The target is a polymerase nucleotidyl transferase domain-containing protein from Candidatus Glassbacteria, possibly one domain of it: MDNRIKRVLAELKVKLTQQYGARLQGVYLFGSYARNEADEESDVDILVVLDRVESYSEAINRSSEAISEISLKYGLTISRVFSTDKQWREDPTLFFLNVREEAIPV

The starting antibody Fv, numbered sequentially along each chain, is: VH: EVKLEESGGGLVQPGGSMKLSCVASGFTLKEYGANWVRQSPEKGLDWVAEILSFNDEAVTHYAESVKGRFTISRDDSKNSVYLQMNNLRPEDTGIYYCTPGYYYFDYWGQGTLVTVSA VL: DVVMTQTPLSLPVSLGDQASISCRSSQSLLNSNGYNFLHWFLQKPGQSPKLLIYKASNRASGVPERFSGSGSGTDFTLKISRVEAEDLGVYFCSQDMYEHTTFGGGTKLEIK

In silico complex, binder last:
Amino acid sequence: MDNRIKRVLAELKVKLTQQYGARLQGVYLFGSYARNEADEESDVDILVVLDRVESYSEAINRSSEAISEISLKYGLTISRVFSTDKQWREDPTLFFLNVREEAIPV
Amino acid sequence: EVKLEESGGGLVQPGGSMKLSCVASGFTLKEYGANWVRQSPEKGLDWVAEILSFNDEAVTHYAESVKGRFTISRDDSKNSVYLQMNNLRPEDTGIYYCTPGYYYFDYWGQGTLVTVSA
Amino acid sequence: DVVMTQTPLSLPVSLGDQASISCRSSQSLLNSNGYNFLHWFLQKPGQSPKLLIYKASNRASGVPERFSGSGSGTDFTLKISRVEAEDLGVYFCSQDMYEHTTFGGGTKLEIK
């Protein structure tokens, strides 16, 4: 994986840690960047694992400043998905099965 | 209480080496990262280096003026960050501050003075 | 690199005066969400810099209401409504919107 993308994700994780504090259980890269198949138009896909997700729209809104800052700073599109730790570990849907197989911890 | 304490500065000749240390408390350097920022009368405040984490590995970035000569590192067990400075030049003279890696630089240590002079 | 230009370099005042410090950036600091990534610091004599204002207009914790920041894009202003002795020192602006954080050259607030 490109060192530039590692820096981008490391900086993003710091900002997400600031926004969510102890609620943040993990950040994972998935999708084309994780498979080393990305091109210039590919989104950077991340899974943000929280202790709980009581409102998906609140989770989105709380991270928007951090996502926008990094997206603008590095000229990248960042797509985010939220889940609980239980979903991350145990959810049997095709999405989570695929993400668990390819995800790279950030 | 967030606190950062720098040490290791002193007088060194051009071409010499020096290692700075910074000990943090009140937050985890591994989670939040760290920066070195320096200050001189001639150049003012000048960002030097950052260290962050990706998958428990250090991710580092340097100002162009120090790239190849300076190395930032950390010891997670001591919650400390270091700056190894090699091939020092007179323009590296200044007070070196350690700051957390999150934006705004809202906490600074007291600084440690590095003087590079013949 | 984004160049940050502060004026004036030195600002002599009497206690109780209003003070105004300008910071100009070579590139816009306004992001698509409407935030300006411009910050102000005060360095008192013998001390390290301390955050005063973040994102152009937000006072950091413990900063008195006599400090206010304004501006957008490339032009920013820090105002002190009534200068007190504890406000003396050097004021710096900074930007962290682009890859390389850069700082202004500083404005020294001092007694006439």
């Amino acid at each position: 994986m490109d060192n530039r993308i590692k820096r981008v994700l490391a900086e993003l994780k710091v900002k997400l840690t600031q926004q969510y504090g102890a609620r943040l259980q993990g950040v994972y890269l998935f999708g084309s960047y994780a498979r080393n198949e990305a091109d210039e138009e590919s989104d950077v896909d991340i899974l943000v694992v929280l202790d709980r997700v009581e409102s998906y729209s609140e989770a989105i809104n709380r991270s928007s400043e951090a996502i926008s800052e990094i997206s603008l700073k590095y000229g990248l599109t960042i797509s985010r998905v939220f889940s609980t730790d239980k979903q991350w570990r145990e959810d049997p849907t095709l999405f989570f099965l695929n993400v668990r197989e390819e995800a790279i911890p950030v | 209480e967030v606190k950062l304490e720098e040490s290791g500065g002193g007088l060194v000749q051009p071409g010499g080496s020096m290692k700075l240390s910074c000990v943090a408390s009140g937050f985890t350097l591994k989670e939040y990262g760290a920066n070195w920022v320096r200050q001189s009368p001639e150049k003012g405040l000048d960002w030097v280096a950052e260290i962050l984490s990706f998958n428990d590995e250090a991710v580092t970035h340097y100002a162009e003026s120090v790239k190849g000569r300076f190395t930032i590192s950390r010891d997670d067990s001591k919650n400390s960050v270091y700056l190894q400075m090699n091939n020092l030049r007179p323009e590296d003279t200044g007070i070196y501050y350690c700051t957390p890696g999150y934006y705004y630089f809202d906490y600074w240590g007291q600084g440690t003075l590095v003087t590079v002079s013949a | 690199d984004v160049v940050m230009t502060q004026t004036p370099l030195s600002l002599p005042v009497s206690l109780g005066d209003q003070a105004s410090i300008s910071c100009r950036s070579s590139q816009s600091l306004l992001n698509s969400n409407g935030y300006n990534f411009l910050h102000w610091f005060l360095q008192k004599p013998g001390q390290s810099p301390k955050l005063l204002i973040y994102k152009a207009s937000n006072r950091a914790s413990g900063v008195p209401e006599r400090f206010s920041g304004s501006g957008s894009g490339t032009d920013f202003t820090l105002k002190i409504s009534r200068v007190e002795a504890e406000d003396l020192g050097v004021y710096f602006c900074s930007q962290d919107m682009y890859e390389h954080t850069t700082f202004g050259g500083g404005t020294k607030l001092e007694i006439k």

All structures and binding changes here are computed predictions, not measurements.

## Design 1

What does heavy Y32->P/V59->N do?

Result: It is predicted to be very harmful. In the starting baseline, heavy Y32 rests on target T17, and heavy V59 on target K6 and R7. The variant cannot be placed reliably, so neither mutation can be singled out.

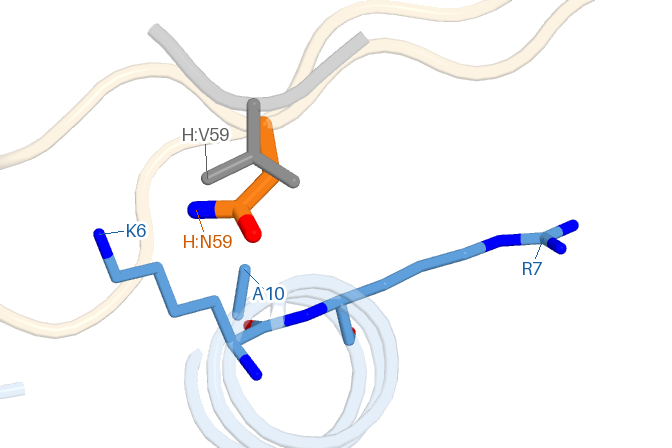
Heavy V59->N is overlaid on the baseline pose, with the old side chain gray, the new one orange, and target K6, R7 and A10 blue. Dashes in these pictures mark polar contacts in a single prediction; only those that persist from model to model count as bonds in the text.

## Design 2

How does heavy V59->D/Y102->L fare?

Result: A much weaker binder is expected. Aspartate might seem suited to target K6 and R7, but valine may serve by covering their nonpolar stems. Heavy Y102, which lies against target Q18, also loses its ring. No dependable pose emerges to separate these effects.

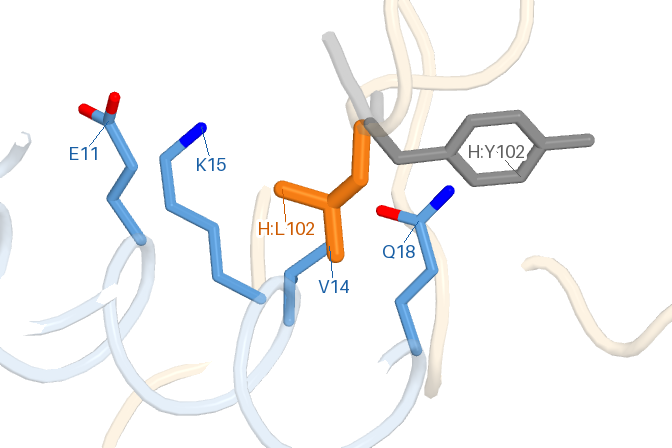
Heavy Y102->L is overlaid on the baseline pose near target V14, K15 and Q18.

## Design 3

What about heavy Y104->R/light M97->S?

Result: The pair is predicted to be very harmful. In the baseline, heavy Y104 grazes target E65 and light M97 sits against target L72. The variant's placement is too uncertain for contacts to explain the loss.

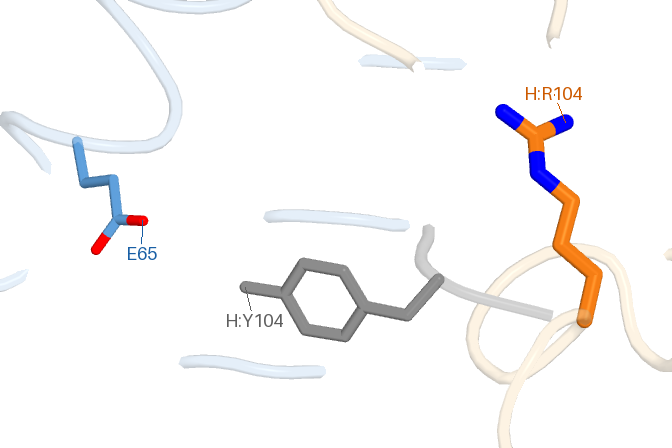
Heavy Y104->R is overlaid on the baseline pose beside target E65.

## Design 4

What follows from heavy N55->Y/Y102->V?

Result: This design is expected to be a far weaker binder. The original residues meet target P105 and Q18, respectively. Tyrosine may crowd the first site, or valine underfill the second, but there is no trustworthy structure to check.

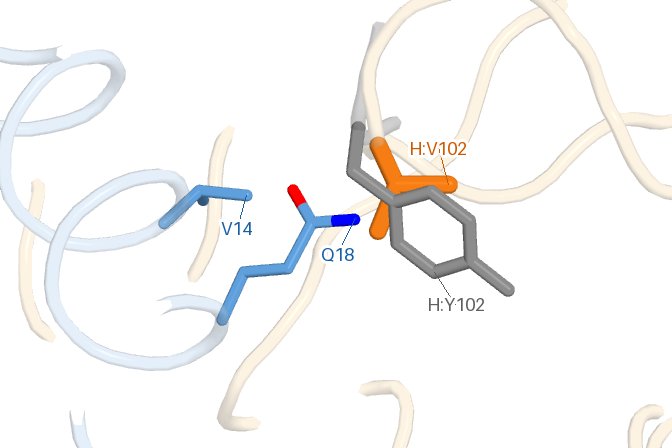
Heavy Y102->V is overlaid on the baseline pose near target V14 and Q18.

## Design 5

Where does heavy Y102->T/light N31->Y lead?

Result: It is predicted to be harmless but no real gain, so the baseline stays. Heavy T102 hardly reaches target Q18, while light Y31 keeps target L72 and adds S68. Heavy E57 also meets target K6. These gains may offset the loss.

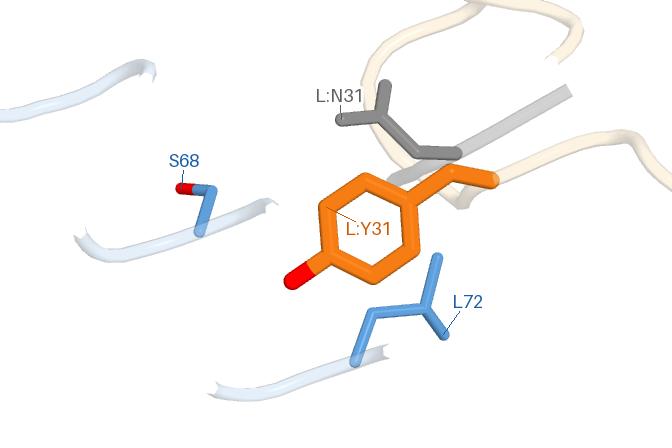
Light N31->Y is shown with target S68 and L72.

## Design 6

What happens with light Y35->N/F37->L?

Result: The pair is predicted to be helpful, and both mutations enter the baseline. Light Y35 only brushes target E65, whereas asparagine hydrogen-bonds to it. Light L37 preserves the contact with target E69, and light S32 gains a hydrogen bond to target S68. Smaller side chains may let this loop fit the polar helix more closely.

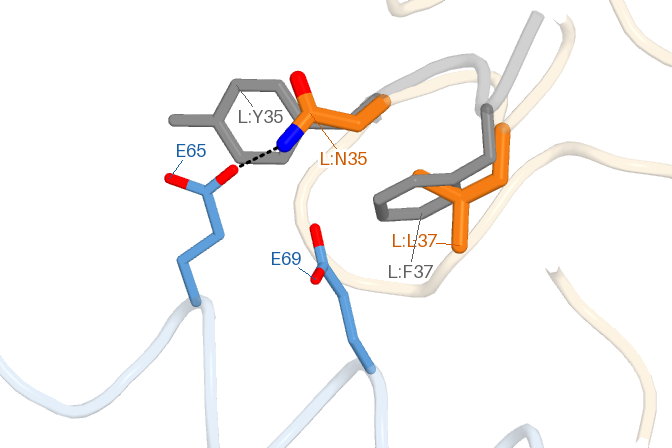
Light Y35->N/F37->L is shown with target E65 and E69.

## Design 7

How does heavy L52->F/light E99->Y compare?

Result: It is expected to be a much weaker binder. The pose shifts, with heavy F52 meeting target K6, R7 and A10 instead of A10 and E11, and heavy V59 losing its packing. Light Y99 touches target R7 but forfeits glutamate's salt bridges to target R4 and R7 and its contact with Y74. New hydrogen bonds elsewhere apparently fail to compensate.

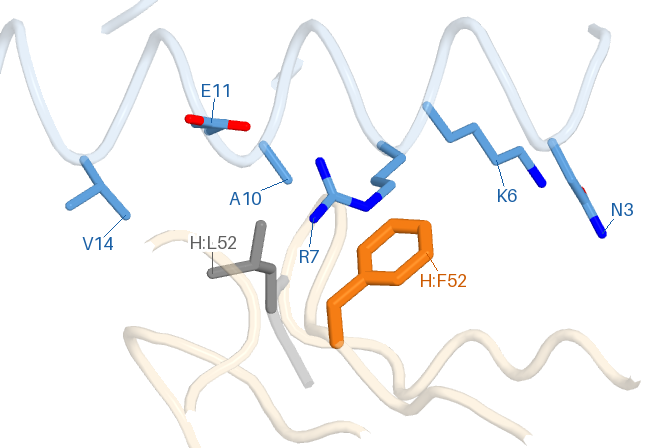
Heavy L52->F is shown with target K6, R7, A10 and E11.

## Design 8

What comes of heavy F54->S/Y103->D?

Result: These mutations are predicted to be very harmful. In the baseline, heavy F54 nestles among target M1, K6, L9, I104 and V106, and heavy Y103 leans on target K15. The variant has no reliable placement, though serine would plausibly leave the largely hydrophobic patch uncovered.

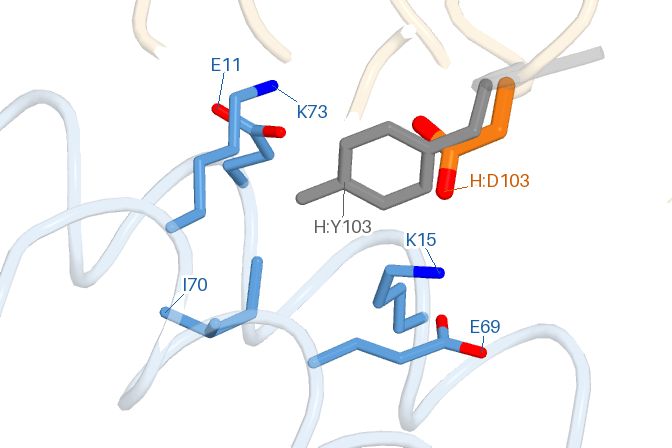
Heavy Y103->D is overlaid on the baseline pose near target E11, K15, E69 and K73.

## Design 9

And heavy E31->S/light K55->Y?

Result: A far weaker binder is expected. Light Y55 hydrogen-bonds to target E65 but cannot replace lysine's salt bridges to target E65 and E69, an acidic pair that probably favors positive charge. Heavy S31 also loosens the contact with target T17, and light E99 loses its bridge to target R4.

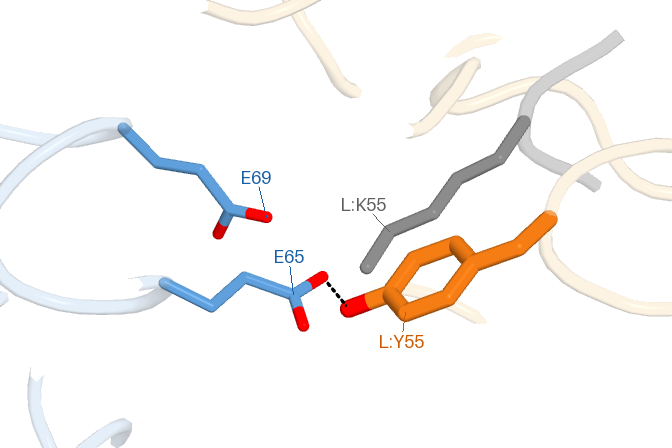
Light K55->Y is shown with target E65 and E69.

## Design 10

What does heavy Y32->L/light M97->A change?

Result: This design is expected to be a stronger binder and becomes the baseline. Light A97 trades packing on target L72 for a backbone-to-backbone hydrogen bond with target K73, while light Y98 takes over that leucine. Perhaps the small alanine lets the loop approach. The gain comes even though heavy L32 leaves target T17 and Q18, merely skimming V14, and heavy Y103 leaves target K15.

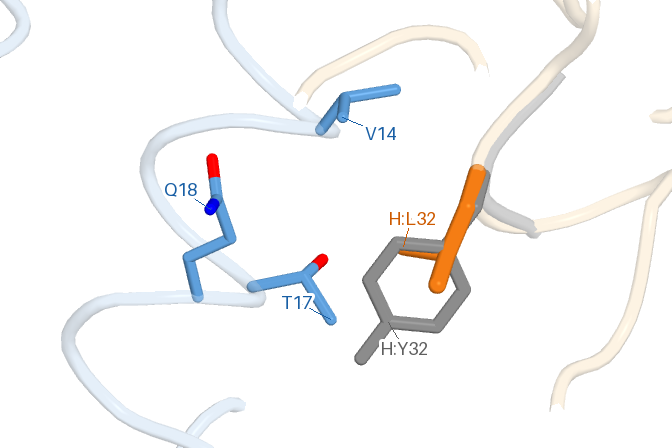
Heavy Y32->L is shown with target V14, T17 and Q18.

## Design 11

How does heavy L52->F/light D96->S turn out?

Result: The combination is predicted to be very harmful. In the baseline, heavy L52 fits against target A10 and E11, and light D96 just reaches target K73. A ring may be too bulky at the first site, but the variant's pose is too doubtful to tell.

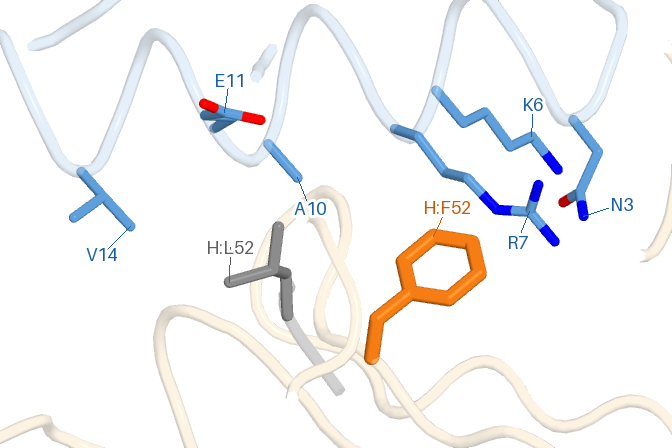
Heavy L52->F is shown near target K6, R7, A10 and E11.

## Design 12

What is the effect of heavy F54->L/light L30->K?

Result: It is predicted to be very harmful. Heavy L54 retains target K6, L9 and V106 but misses M1 and I104. Light position 30 grazes target L72 either way. Reduced hydrophobic coverage seems the likelier cause, although the added charge is not tested alone.

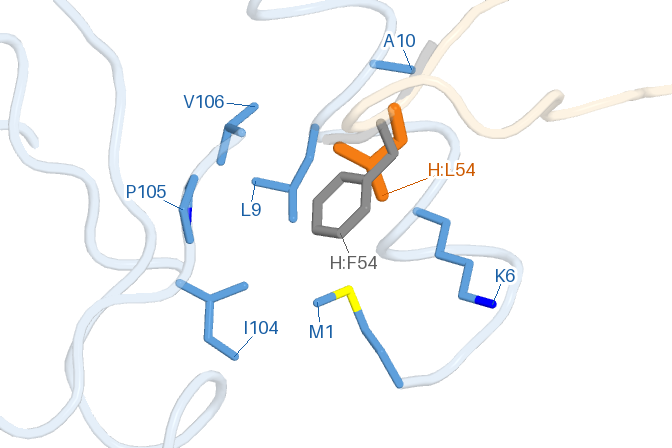
Heavy F54->L is shown with target M1, K6, L9, I104 and V106.

## Design 13

What about heavy L32->F/light N31->T?

Result: A stronger binder is expected, and the baseline takes both mutations. Heavy F32 restores packing on target T17, which an aromatic ring seems to reach better than leucine. Light T31 lies against target S68 and E69, giving up a hydrogen bond to S68 and contact with L72. Light N35 regains its hydrogen bond to target E65. Either mutation could supply the gain.

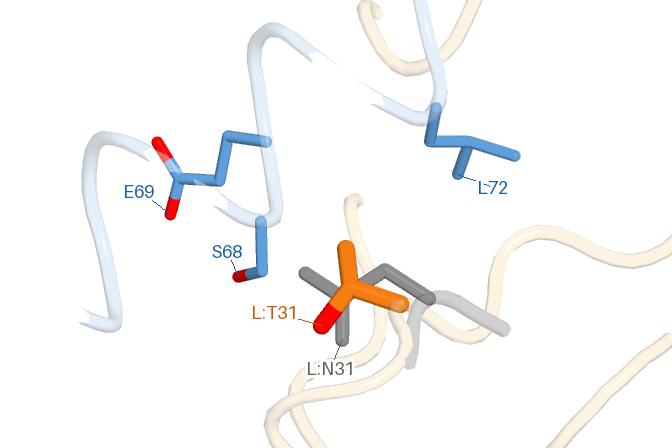
Light N31->T is shown with target S68, E69 and L72.

## Design 14

Where does heavy L52->K/F54->E lead?

Result: This pair is predicted to be very harmful. Charges replace the nonpolar side chains covering target A10 and the patch around target L9. No convincing pose emerges, plausibly because burying those charges is costly.

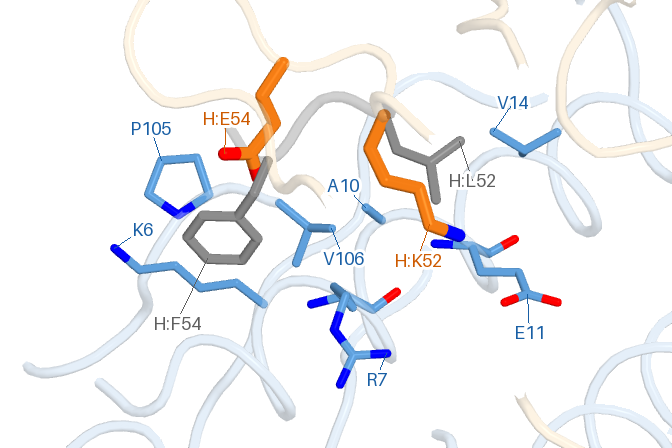
Heavy L52->K/F54->E is overlaid on the baseline pose near target K6, A10, E11 and V106.

## Design 15

How does heavy L52->R/S53->N fare?

Result: It is expected to be a much weaker binder. Heavy L52 covers target A10 and E11, while heavy S53 skims target A10. Arginine could in principle pair with target E11, yet the variant finds no dependable placement. Compact fit may matter more here than opposite charge.

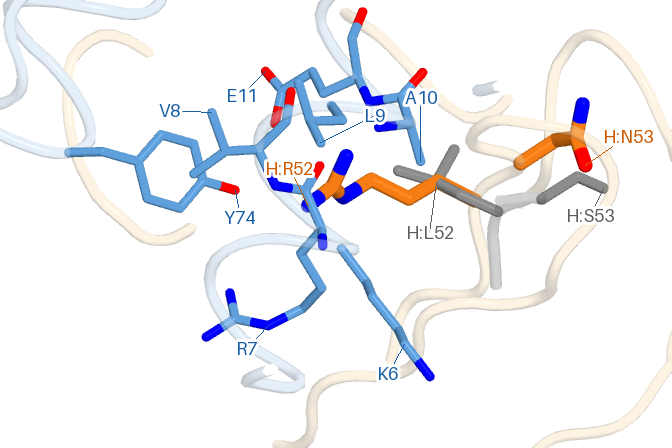
Heavy L52->R/S53->N is overlaid on the baseline pose near target R7, A10 and E11.

## Design 16

What happens with light L30->E/S32->N?

Result: The mutations are predicted to be harmless, with little net change, and are not carried forward. Before and after, these positions only brush target L72 and S68, respectively, which may explain the tolerance. Elsewhere, heavy E57 gains a salt bridge to target K6, while light N33 loses target E65.

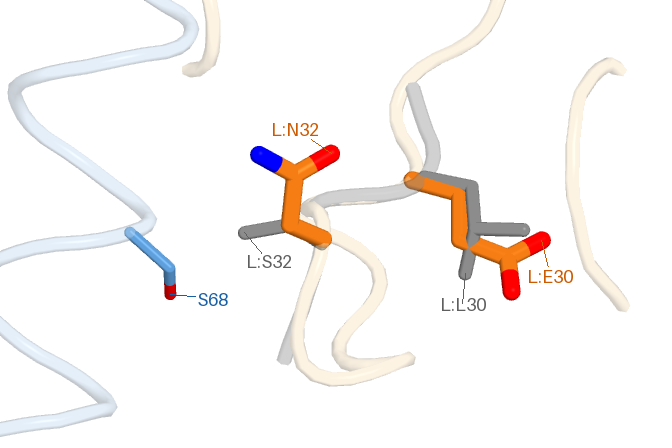
Light L30->E/S32->N is shown with target S68.

## Design 17

What does heavy L52->F/light E99->W do?

Result: A weaker binder is expected. Light W99 keeps target Y74 and adds packing and a backbone hydrogen bond with target K73, but sacrifices the salt bridges to target R4 and R7. Heavy F52 leaves target E11 for K6 and R7, and heavy F54 loses target I104 and V106, suggesting that the added bulk displaces the loop. A new salt bridge from heavy E50 to target R7 seems insufficient.

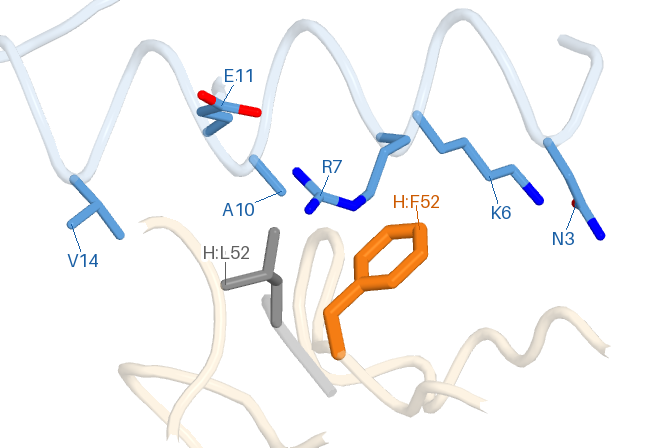
Heavy L52->F is shown beside target K6, R7, A10 and E11.

## What this target wants

Design 13 is the best overall and is expected to be a far stronger binder than the start, with a confidently predicted interface. It carries heavy Y32->F and light N31->T/Y35->N/F37->L/M97->A.

Its sequence is: VH: EVKLEESGGGLVQPGGSMKLSCVASGFTLKEFGANWVRQSPEKGLDWVAEILSFNDEAVTHYAESVKGRFTISRDDSKNSVYLQMNNLRPEDTGIYYCTPGYYYFDYWGQGTLVTVSA VL: DVVMTQTPLSLPVSLGDQASISCRSSQSLLTSNGNNLLHWFLQKPGQSPKLLIYKASNRASGVPERFSGSGSGTDFTLKISRVEAEDLGVYFCSQDAYEHTTFGGGTKLEIK

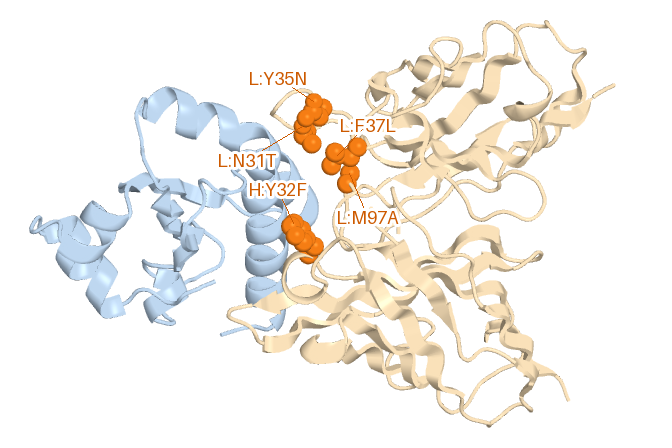
The whole final complex shows the target in pale blue and the binder in pale orange, with side chains that differ from the start as orange spheres.

Because every design changes two residues, preferences at single positions are inferences. On the heavy chain, the predictions favor nonpolar packing: aromatic F54 across target M1, L9, I104 and V106, compact L52 on target A10 and E11, V59 along target K6 and R7, and F32 on target T17.

On the light chain, they favor complementary charges, with K55 facing target E65 and E69, and E99 facing target R4 and R7. Modestly sized light T31, N35 and L37 suit the target helix around E65 to E69. Small light A97 accompanies a backbone bond to target K73, while light Y98 covers target L72.

The predictions argue against shrinking heavy F54, placing a ring or positive charge at heavy 52, making heavy 59 polar, or removing the charges at light 55 and 99.